Sequence variants of a nanobody against thioredoxin

The target is thioredoxin: MSSTVELTKENFDQTVTENEFVLIDFWASWCGPCRQFAPVYEKAAEENPDLVFGKIDTEAQPELAQAFGIQSIPTLMIVRDQVAVFAQPGALPEAALTDVIGQARKLDMDEVRKSVAEQQAQQGE

The starting nanobody, numbered sequentially along its chain, is: QLQLVESGGGLVQAGGSMRLSCAASRNIALDLVGWHRQAPGKQRELVAKIFFDMGNYADSVKGRFTISRDNTKNTVYLQMNSLKVEDTAVYYCAAYSFSTDEEYWGQGTQVTVSS

Folding the sequences together gives this model.
């Protein structure tokens, strides 16, 4: 059984509203590197049951992929508290994915939100 | 039902700066929000859009305009710097919800850049 969840236009809002830590694998069936990344991603999902591991099929959900600005696949994104805190194109090896998850868990989201607000205030001056 | 109200437009000299605001009547944190503009006799064009904290820009405004949002105020901003006469237009805010497949537009705010 896959521990991952398919994200679509219909369930995306609820998923990121109800869950504070969501990973997203942007993929397509024709994409060889996506198929190589899938088992790495699924294993991480099994090892981190407290986190939501989503997948967006970019062929089925082109508008959602476009809104995220996806230009290549696979791309891994991490959304914490409705902030995109990580985005990297390319299939990550297991050790790199584990490290990224660990770093994302350690983020102080109050500081992240302050940092985003400070950048926007500096740009508005 | 979503209402969008733009504000902050007006008259500004070329080279100046101006900040537009788009206030929404509901939470728009998960909406795709964009600024469009329409100059007299021209087609409406996308200027900038923001989804979550990720902004994208038309080539004509890159490096001069910045889109941002404050979800605690349900507001999206367009900071316009180094304004040119060519930026003169009515600026519209639009929001799109993926979950309802609905798009909403504001009434627009006039920006006039004088030389």
């Amino acid at each position: 059984m896959s521990s991952t969840v398919e994200l679509t236009k219909e369930n995306f809002d609820q998923t990121v509203t109800e869950n504070e830590f969501v990973l997203i694998d942007f993929w397509a069936s024709w994409c060889g590197p996506c198929r190589q990344f899938a088992p790495v991603y699924e294993k991480a999902a099994e090892e981190n049951p407290d986190l939501v591991f989503g997948k967006i099929d970019t062929e089925a959900q082109p508008e959602l992929a476009q809104a995220f600005g996806i230009q290549s696949i696979p791309t891994l994104m991490i959304v914490r508290d409705q902030v995109a805190v990580f985005a990297q194109p390319g299939a990550l090896p297991e050790a790199a994915l584990t490290d990224v998850i660990g770093q994302a868990r350690k983020l102080d989201m109050d500081e992240v939100r302050k940092s985003v607000a400070e950048q926007q205030a500096q740009q508005g001056e | 039902q979503l209402q969008l109200v733009e504000s902050g437009g007006g008259l500004v000299q070329a080279g100046g700066s101006m900040r537009l605001s788009c206030a929404a009547s509901r939470n728009i944190a998960l909406d795709l929000v964009g600024w469009h503009r329409q100059a007299p006799g021209k087609q409406r064009e996308l200027v900038a859009k923001i989804f979550f904290d990720m902004g994208n820009y038309a080539d004509s405004v890159k490096g001069r305009f910045t889109i941002s949002r404050d979800n605690t105020k349900n507001t999206v901003y367009l900071q316009m710097n180094s304004l040119k006469v060519e930026d003169t237009a009515v600026y519209y805010c639009a929001a799109y919800s993926f979950s309802t497949d609905e798009e909403y537009w504001g009434q627009g705010t006039q920006v006039t850049v004088s030389s």

All structures and effects on binding are computed, not measured, and may be mistaken.

The first variant carries Phe52Leu in CDR2. It ranks higher than the start and becomes the template, the design on which further mutations are made and judged. The start has no reliably modelled pose for comparison, but Leu52 rests against target Phe68, Val79 and Gln82. A smaller aliphatic side chain probably fits this largely nonpolar patch better than a ring.

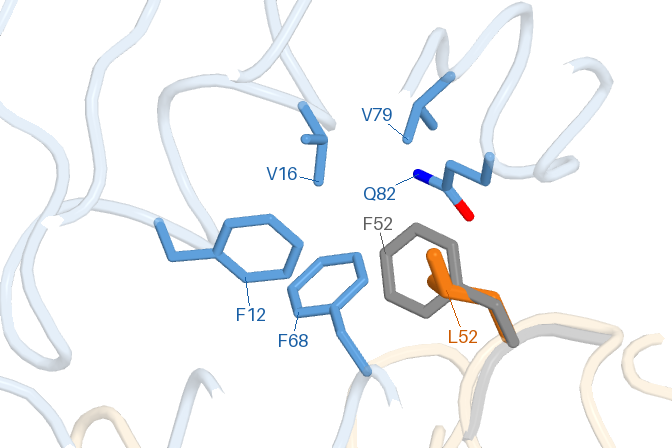
Phe52Leu, with the old side chain in gray, the new one in orange, and target residues including Phe68, Val79 and Gln82 in blue. The close-ups each come from a single predicted structure, whose polar contacts are dashed; some don't hold up in repeat predictions, and the text doesn't count them.

With Ser97Lys in CDR3, predicted affinity increases, and the mutation is kept. Serine has no consistent partner, whereas lysine forms a salt bridge with target Asp13. Nearby, binder Ser99 gains a backbone-to-backbone hydrogen bond with target Lys9, suggesting that the charge pair helps seat the loop.

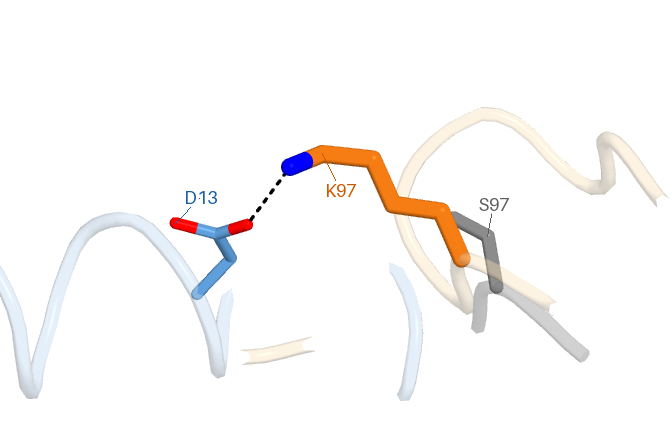
Ser97Lys beside target Asp13.

Lys49Glu in CDR2 leaves the ranking essentially unchanged, so the template keeps lysine. Lys49 only grazes target Gln66, and glutamate makes no lasting contact. Such a marginal role may explain why even a charge reversal is tolerated.

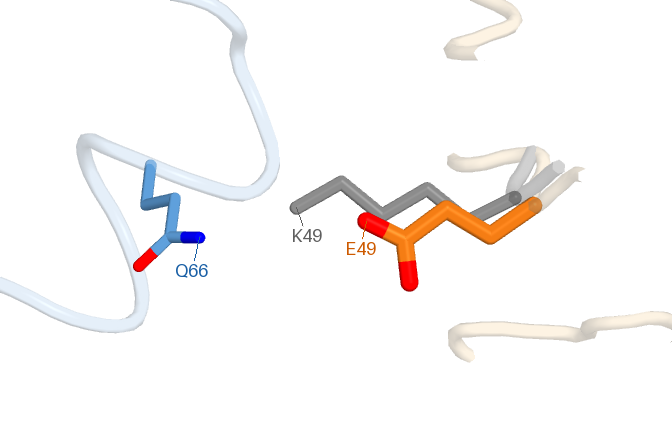
Lys49Glu beside target Gln66.

The next variant pairs Leu30Ser in CDR1 with Met54Val in CDR2 and is predicted to bind worse. Ser30 hydrogen bonds to target Asp13 but gives up leucine's packing against Val16 and Gln82. Val54 still touches target Phe68 but lacks methionine's reach to Met77 and Ala84. Some contacts appear elsewhere, while binder Ser99 loses its backbone bond. Reduced packing is a plausible cause, though neither mutation can be blamed alone.

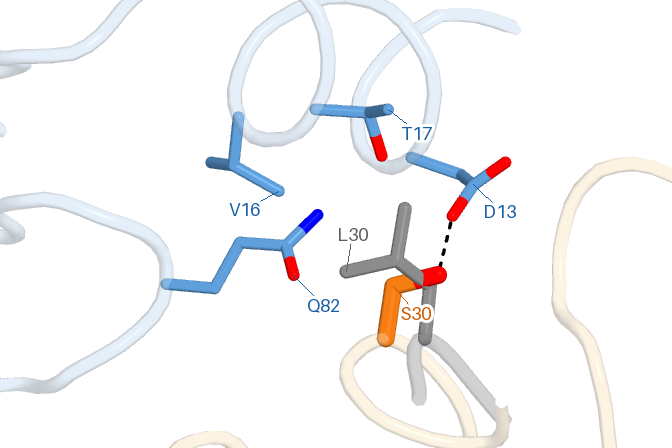
Leu30Ser with target Asp13, Val16, Thr17 and Gln82.

Asn56Gln in CDR2 greatly increases predicted affinity and joins the template. Asparagine has no steady contact, but glutamine, one methylene longer, hydrogen bonds to the backbone of target Gln66 and Ala67. The added length apparently brings the amide within reach of the end of a target helix, where backbone groups are often free to accept bonds. Binder Leu32 also settles against target Ala67, and binder Lys49 gains a hydrogen bond to target Gln66.

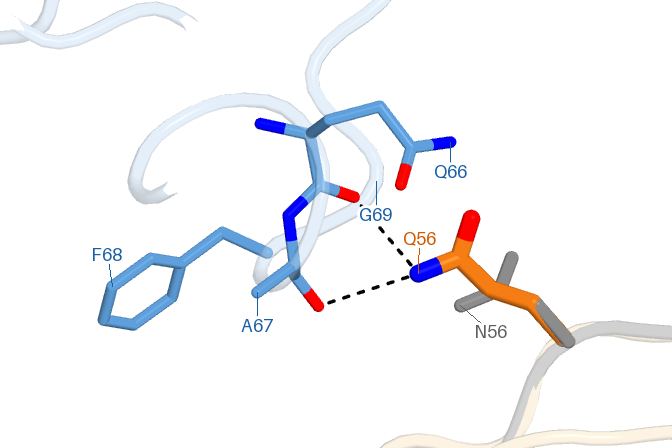
Asn56Gln with target Gln66, Ala67, Phe68 and Gly69.

A variant with Asp53Trp in CDR2 ranks far lower. Aspartate lies against Val83 and Ala84 on a target strand and hydrogen bonds to the Ala84 backbone. Tryptophan keeps Val83 and reaches target Val116 and Gln120, but the backbone bond disappears, as does the bond from binder Lys49. Extra bulk seems a poor exchange for a well-placed polar group.

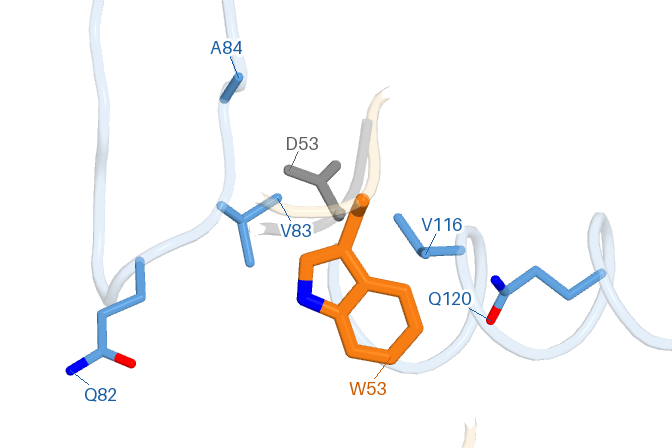
Asp53Trp with target Val83, Ala84, Val116 and Gln120.

When Lys49Asn is combined with Gln56Leu, predicted affinity decreases. Asn49 loses lysine's hydrogen bond to target Gln66. Leu56 touches target Gly69, but its hydrocarbon side chain cannot bond to the backbone as glutamine does. The missing hydrogen bonds probably account for the decline, with each mutation's share unknown.

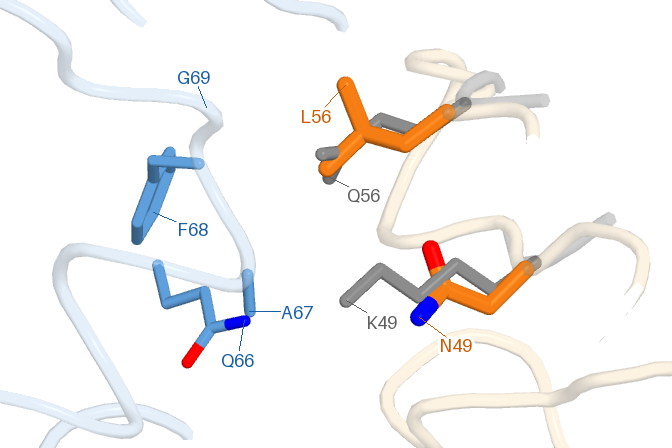
Gln56Leu and Lys49Asn with target Gln66, Ala67, Phe68 and Gly69.

Phe51Leu in CDR2 is predicted to bind worse than the template. The phenyl ring nestles among target Phe12, Leu64, Ala67 and Phe68, while leucine reaches only Ala67 and Phe68. Binder Phe98 also loses contact with target Glu63. Hydrophobic character alone appears insufficient here, since spanning this pocket seems to take the broad ring.

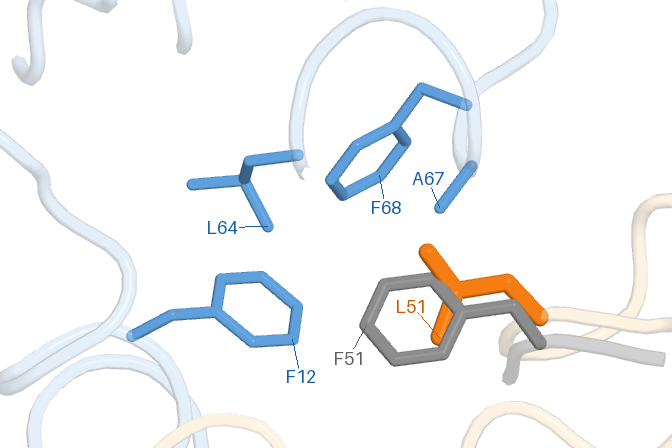
Phe51Leu with target Phe12, Leu64, Ala67 and Phe68.

With Asp53Met, predicted affinity decreases sharply. Methionine meets target Val116 and bonds through its own backbone to target Gln120, but it abandons aspartate's contacts with Val83 and Ala84. The binder's Lys49 hydrogen bond goes too. A flexible side chain thus fares much like rigid tryptophan, which points to the loss of aspartate's interactions as the shared problem.

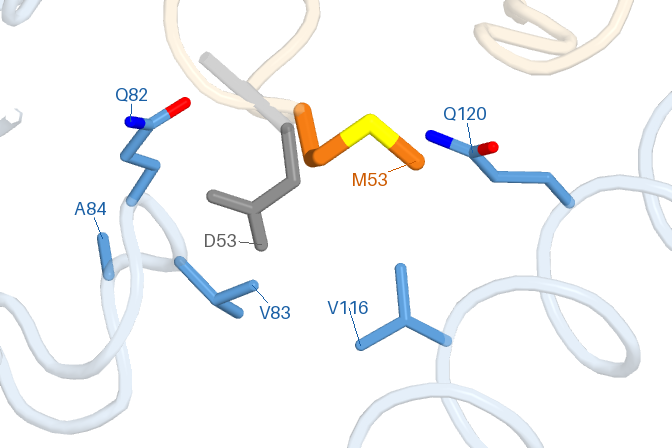
Asp53Met with target Val83, Ala84, Val116 and Gln120.

The Gln56Lys variant ranks much lower. In place of glutamine's bonds to the helix backbone, lysine only brushes target Gly69, Gln71 and Glu125. Binder Leu32, Lys49 and Phe51 lose contacts as well. Being long and polar is evidently not enough, and the amide's geometry may help hold neighboring residues against the target.

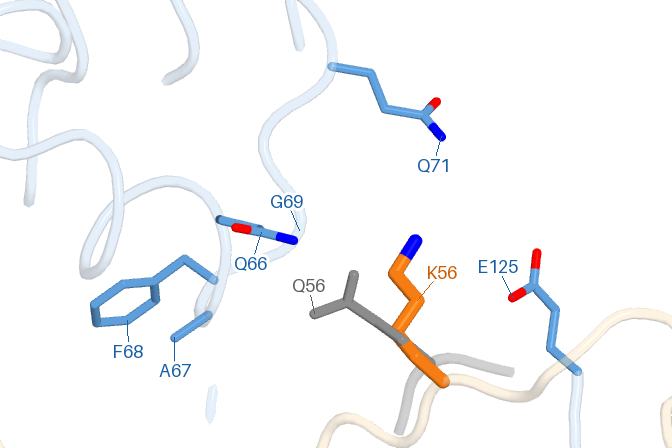
Gln56Lys with target Gln66, Ala67, Gly69, Gln71 and Glu125.

Phe98Tyr in CDR3 is predicted to bind far worse. Both rings contact target Lys9, Glu63, Leu64 and Ala67, and tyrosine even adds a hydrogen bond to the Glu63 backbone, although binder Leu32 slips off target Ala67. These contacts do not explain so large a drop. One possibility is that stripping water from the hydroxyl costs more than its bond returns.

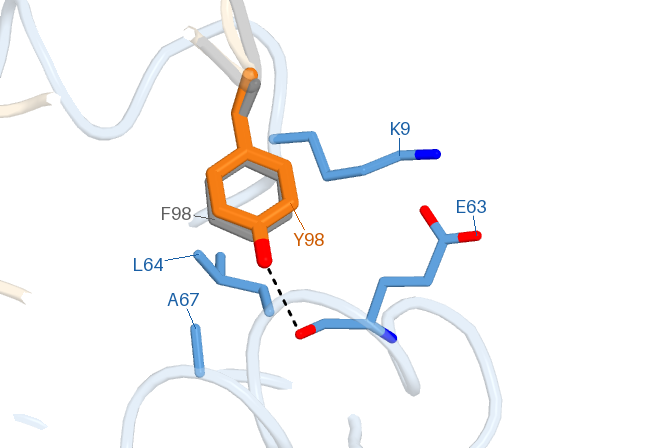
Phe98Tyr with target Lys9, Glu63, Leu64 and Ala67.

Phe51Asn and Leu52Glu together rank far below the template. The variant cannot be placed reliably on the target, so its contacts are unknown. In the template, Phe51 fills its hydrophobic pocket and Leu52 leans on target Val79 and Gln82. An amide and a negative charge are probably costly to bury there.

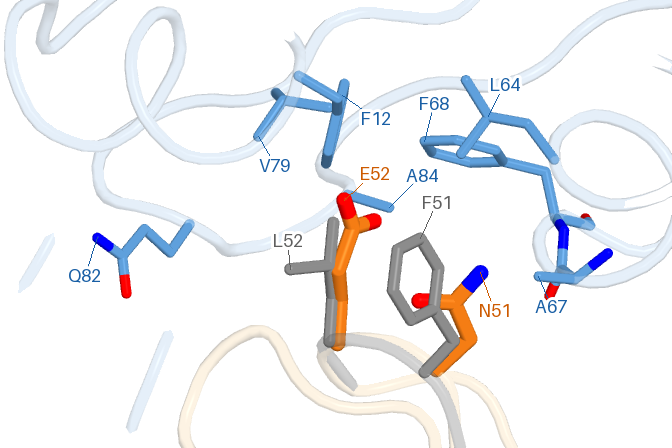
Phe51Asn and Leu52Glu laid onto the template's pose, with target Phe12, Leu64, Phe68, Val79 and Gln82.

For Phe51Gly with Tyr57Gly, both in CDR2, predicted affinity decreases steeply. No dependable binding arrangement emerges. Glycine at 51 removes the ring from the pocket around target Phe12 and Phe68. Binder Tyr57 has no regular target contact, but two glycines could also loosen the loop, so the effects cannot be separated.

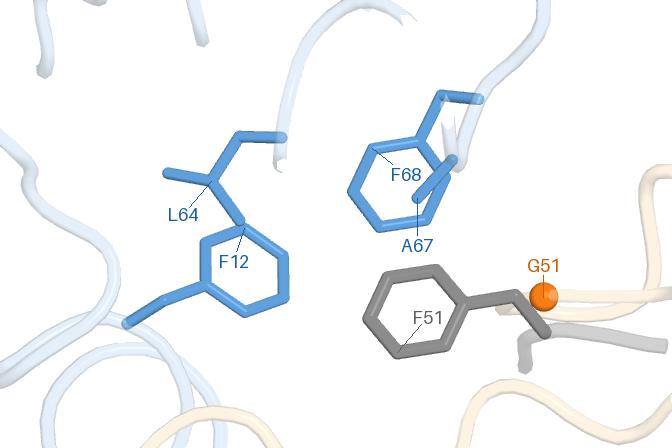
Phe51Gly with target Phe12, Leu64, Ala67 and Phe68.

A variant carrying Leu52Trp and Gln56Leu is predicted to bind much worse. Its placement is uncertain, leaving only inference. Tryptophan may be too large for leucine's site beside target Val79 and Gln82, consistent with the earlier preference for leucine over phenylalanine, while Leu56 lacks the amide that bonds to the target helix.

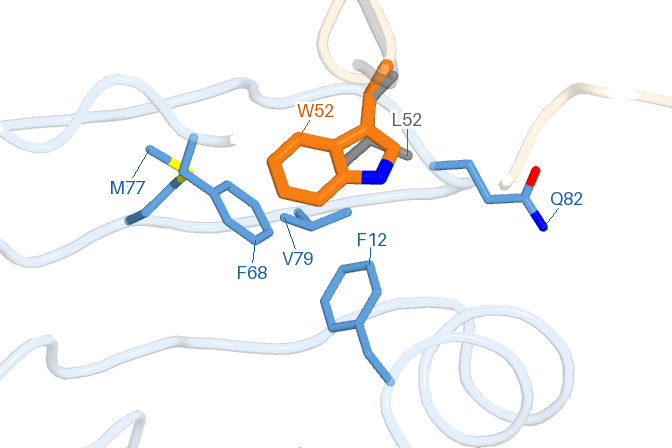
Leu52Trp laid onto the template's pose, with target Phe12, Phe68, Met77, Val79 and Gln82.

Asp53Lys brings a large decrease in predicted affinity. Lysine retains contact with target Val83 but neither packs against Ala84 nor bonds to its backbone, and binder Leu32 and Lys49 lose their contacts. Aromatic, aliphatic and positive replacements all forfeit the same backbone bond, which suggests that the site favors a short hydrogen bond acceptor.

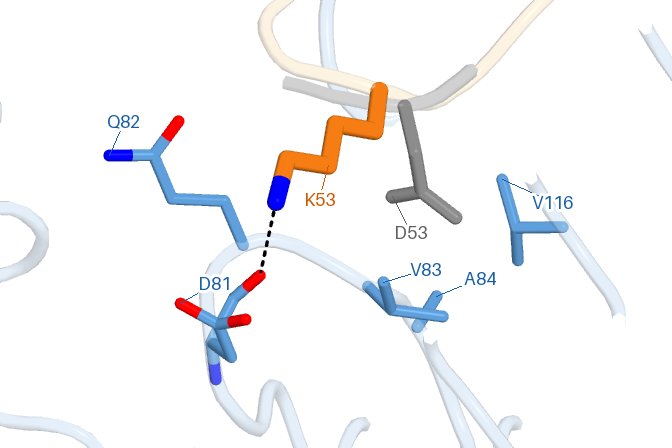
Asp53Lys with target Asp81, Gln82, Val83, Ala84 and Val116.

Met54Leu combined with Lys97Arg ranks higher, and both mutations enter the template. Leu54 touches target Phe68, Met77 and Ala84 just as methionine does, and Arg97 preserves the salt bridge to target Asp13. The unchanged partners leave the gain unexplained. Leucine has less flexibility to lose on binding, and arginine can engage both oxygens of a carboxylate, but neither mutation is tested alone.

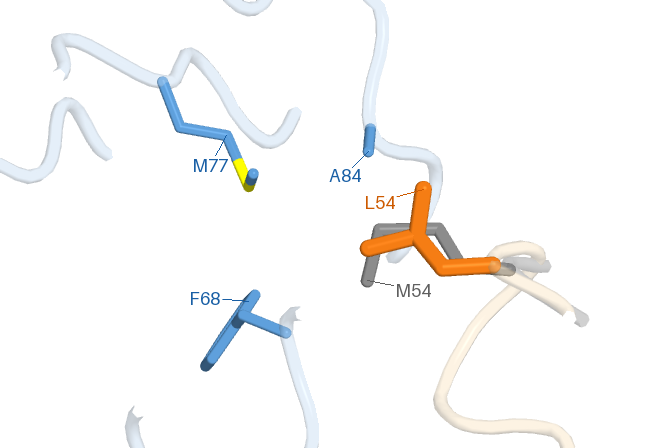
Met54Leu with target Phe68, Met77 and Ala84.

The best design overall carries Phe52Leu, Met54Leu, Asn56Gln and Ser97Arg relative to the start. It ranks far higher than the start and has a confidently predicted interface.

Its sequence is: QLQLVESGGGLVQAGGSMRLSCAASRNIALDLVGWHRQAPGKQRELVAKIFLDLGQYADSVKGRFTISRDNTKNTVYLQMNSLKVEDTAVYYCAAYRFSTDEEYWGQGTQVTVSS

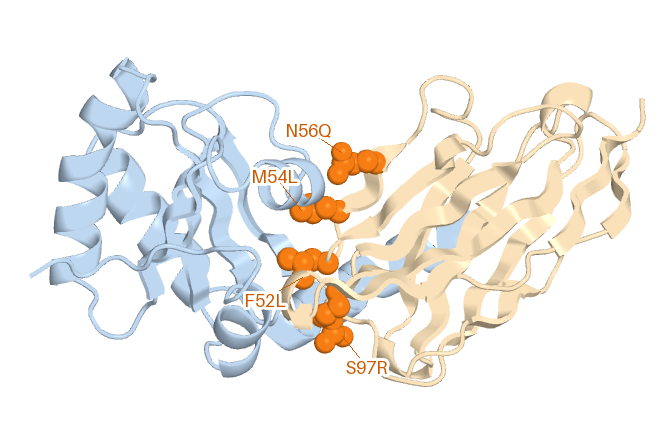
The whole final complex, with thioredoxin in pale blue, the nanobody in pale orange, and side chains that differ from the start as orange spheres.

Against this target, the predictions favor a hydrophobic center built from CDR2. That means phenylalanine at binder position 51 for the pocket of target Phe12, Leu64, Ala67 and Phe68, and medium-sized aliphatic side chains such as leucine at 52 and 54 for the surface around target Phe68, Met77 and Val79. Binder Leu30, Leu32 and Phe98 extend this packing along the target helices.

Around that center, they favor closely matched polar groups on the binder: aspartate at 53 for the backbone of target Ala84, glutamine at 56 for the backbone of target Gln66 and Ala67, and a positive side chain at 97 for target Asp13. They disfavor shrinking Phe51, putting a large ring at 52, making the center polar, adding a hydroxyl to Phe98, or trading the hydrogen bonds at 53 and 56 for nonpolar bulk or positive charge.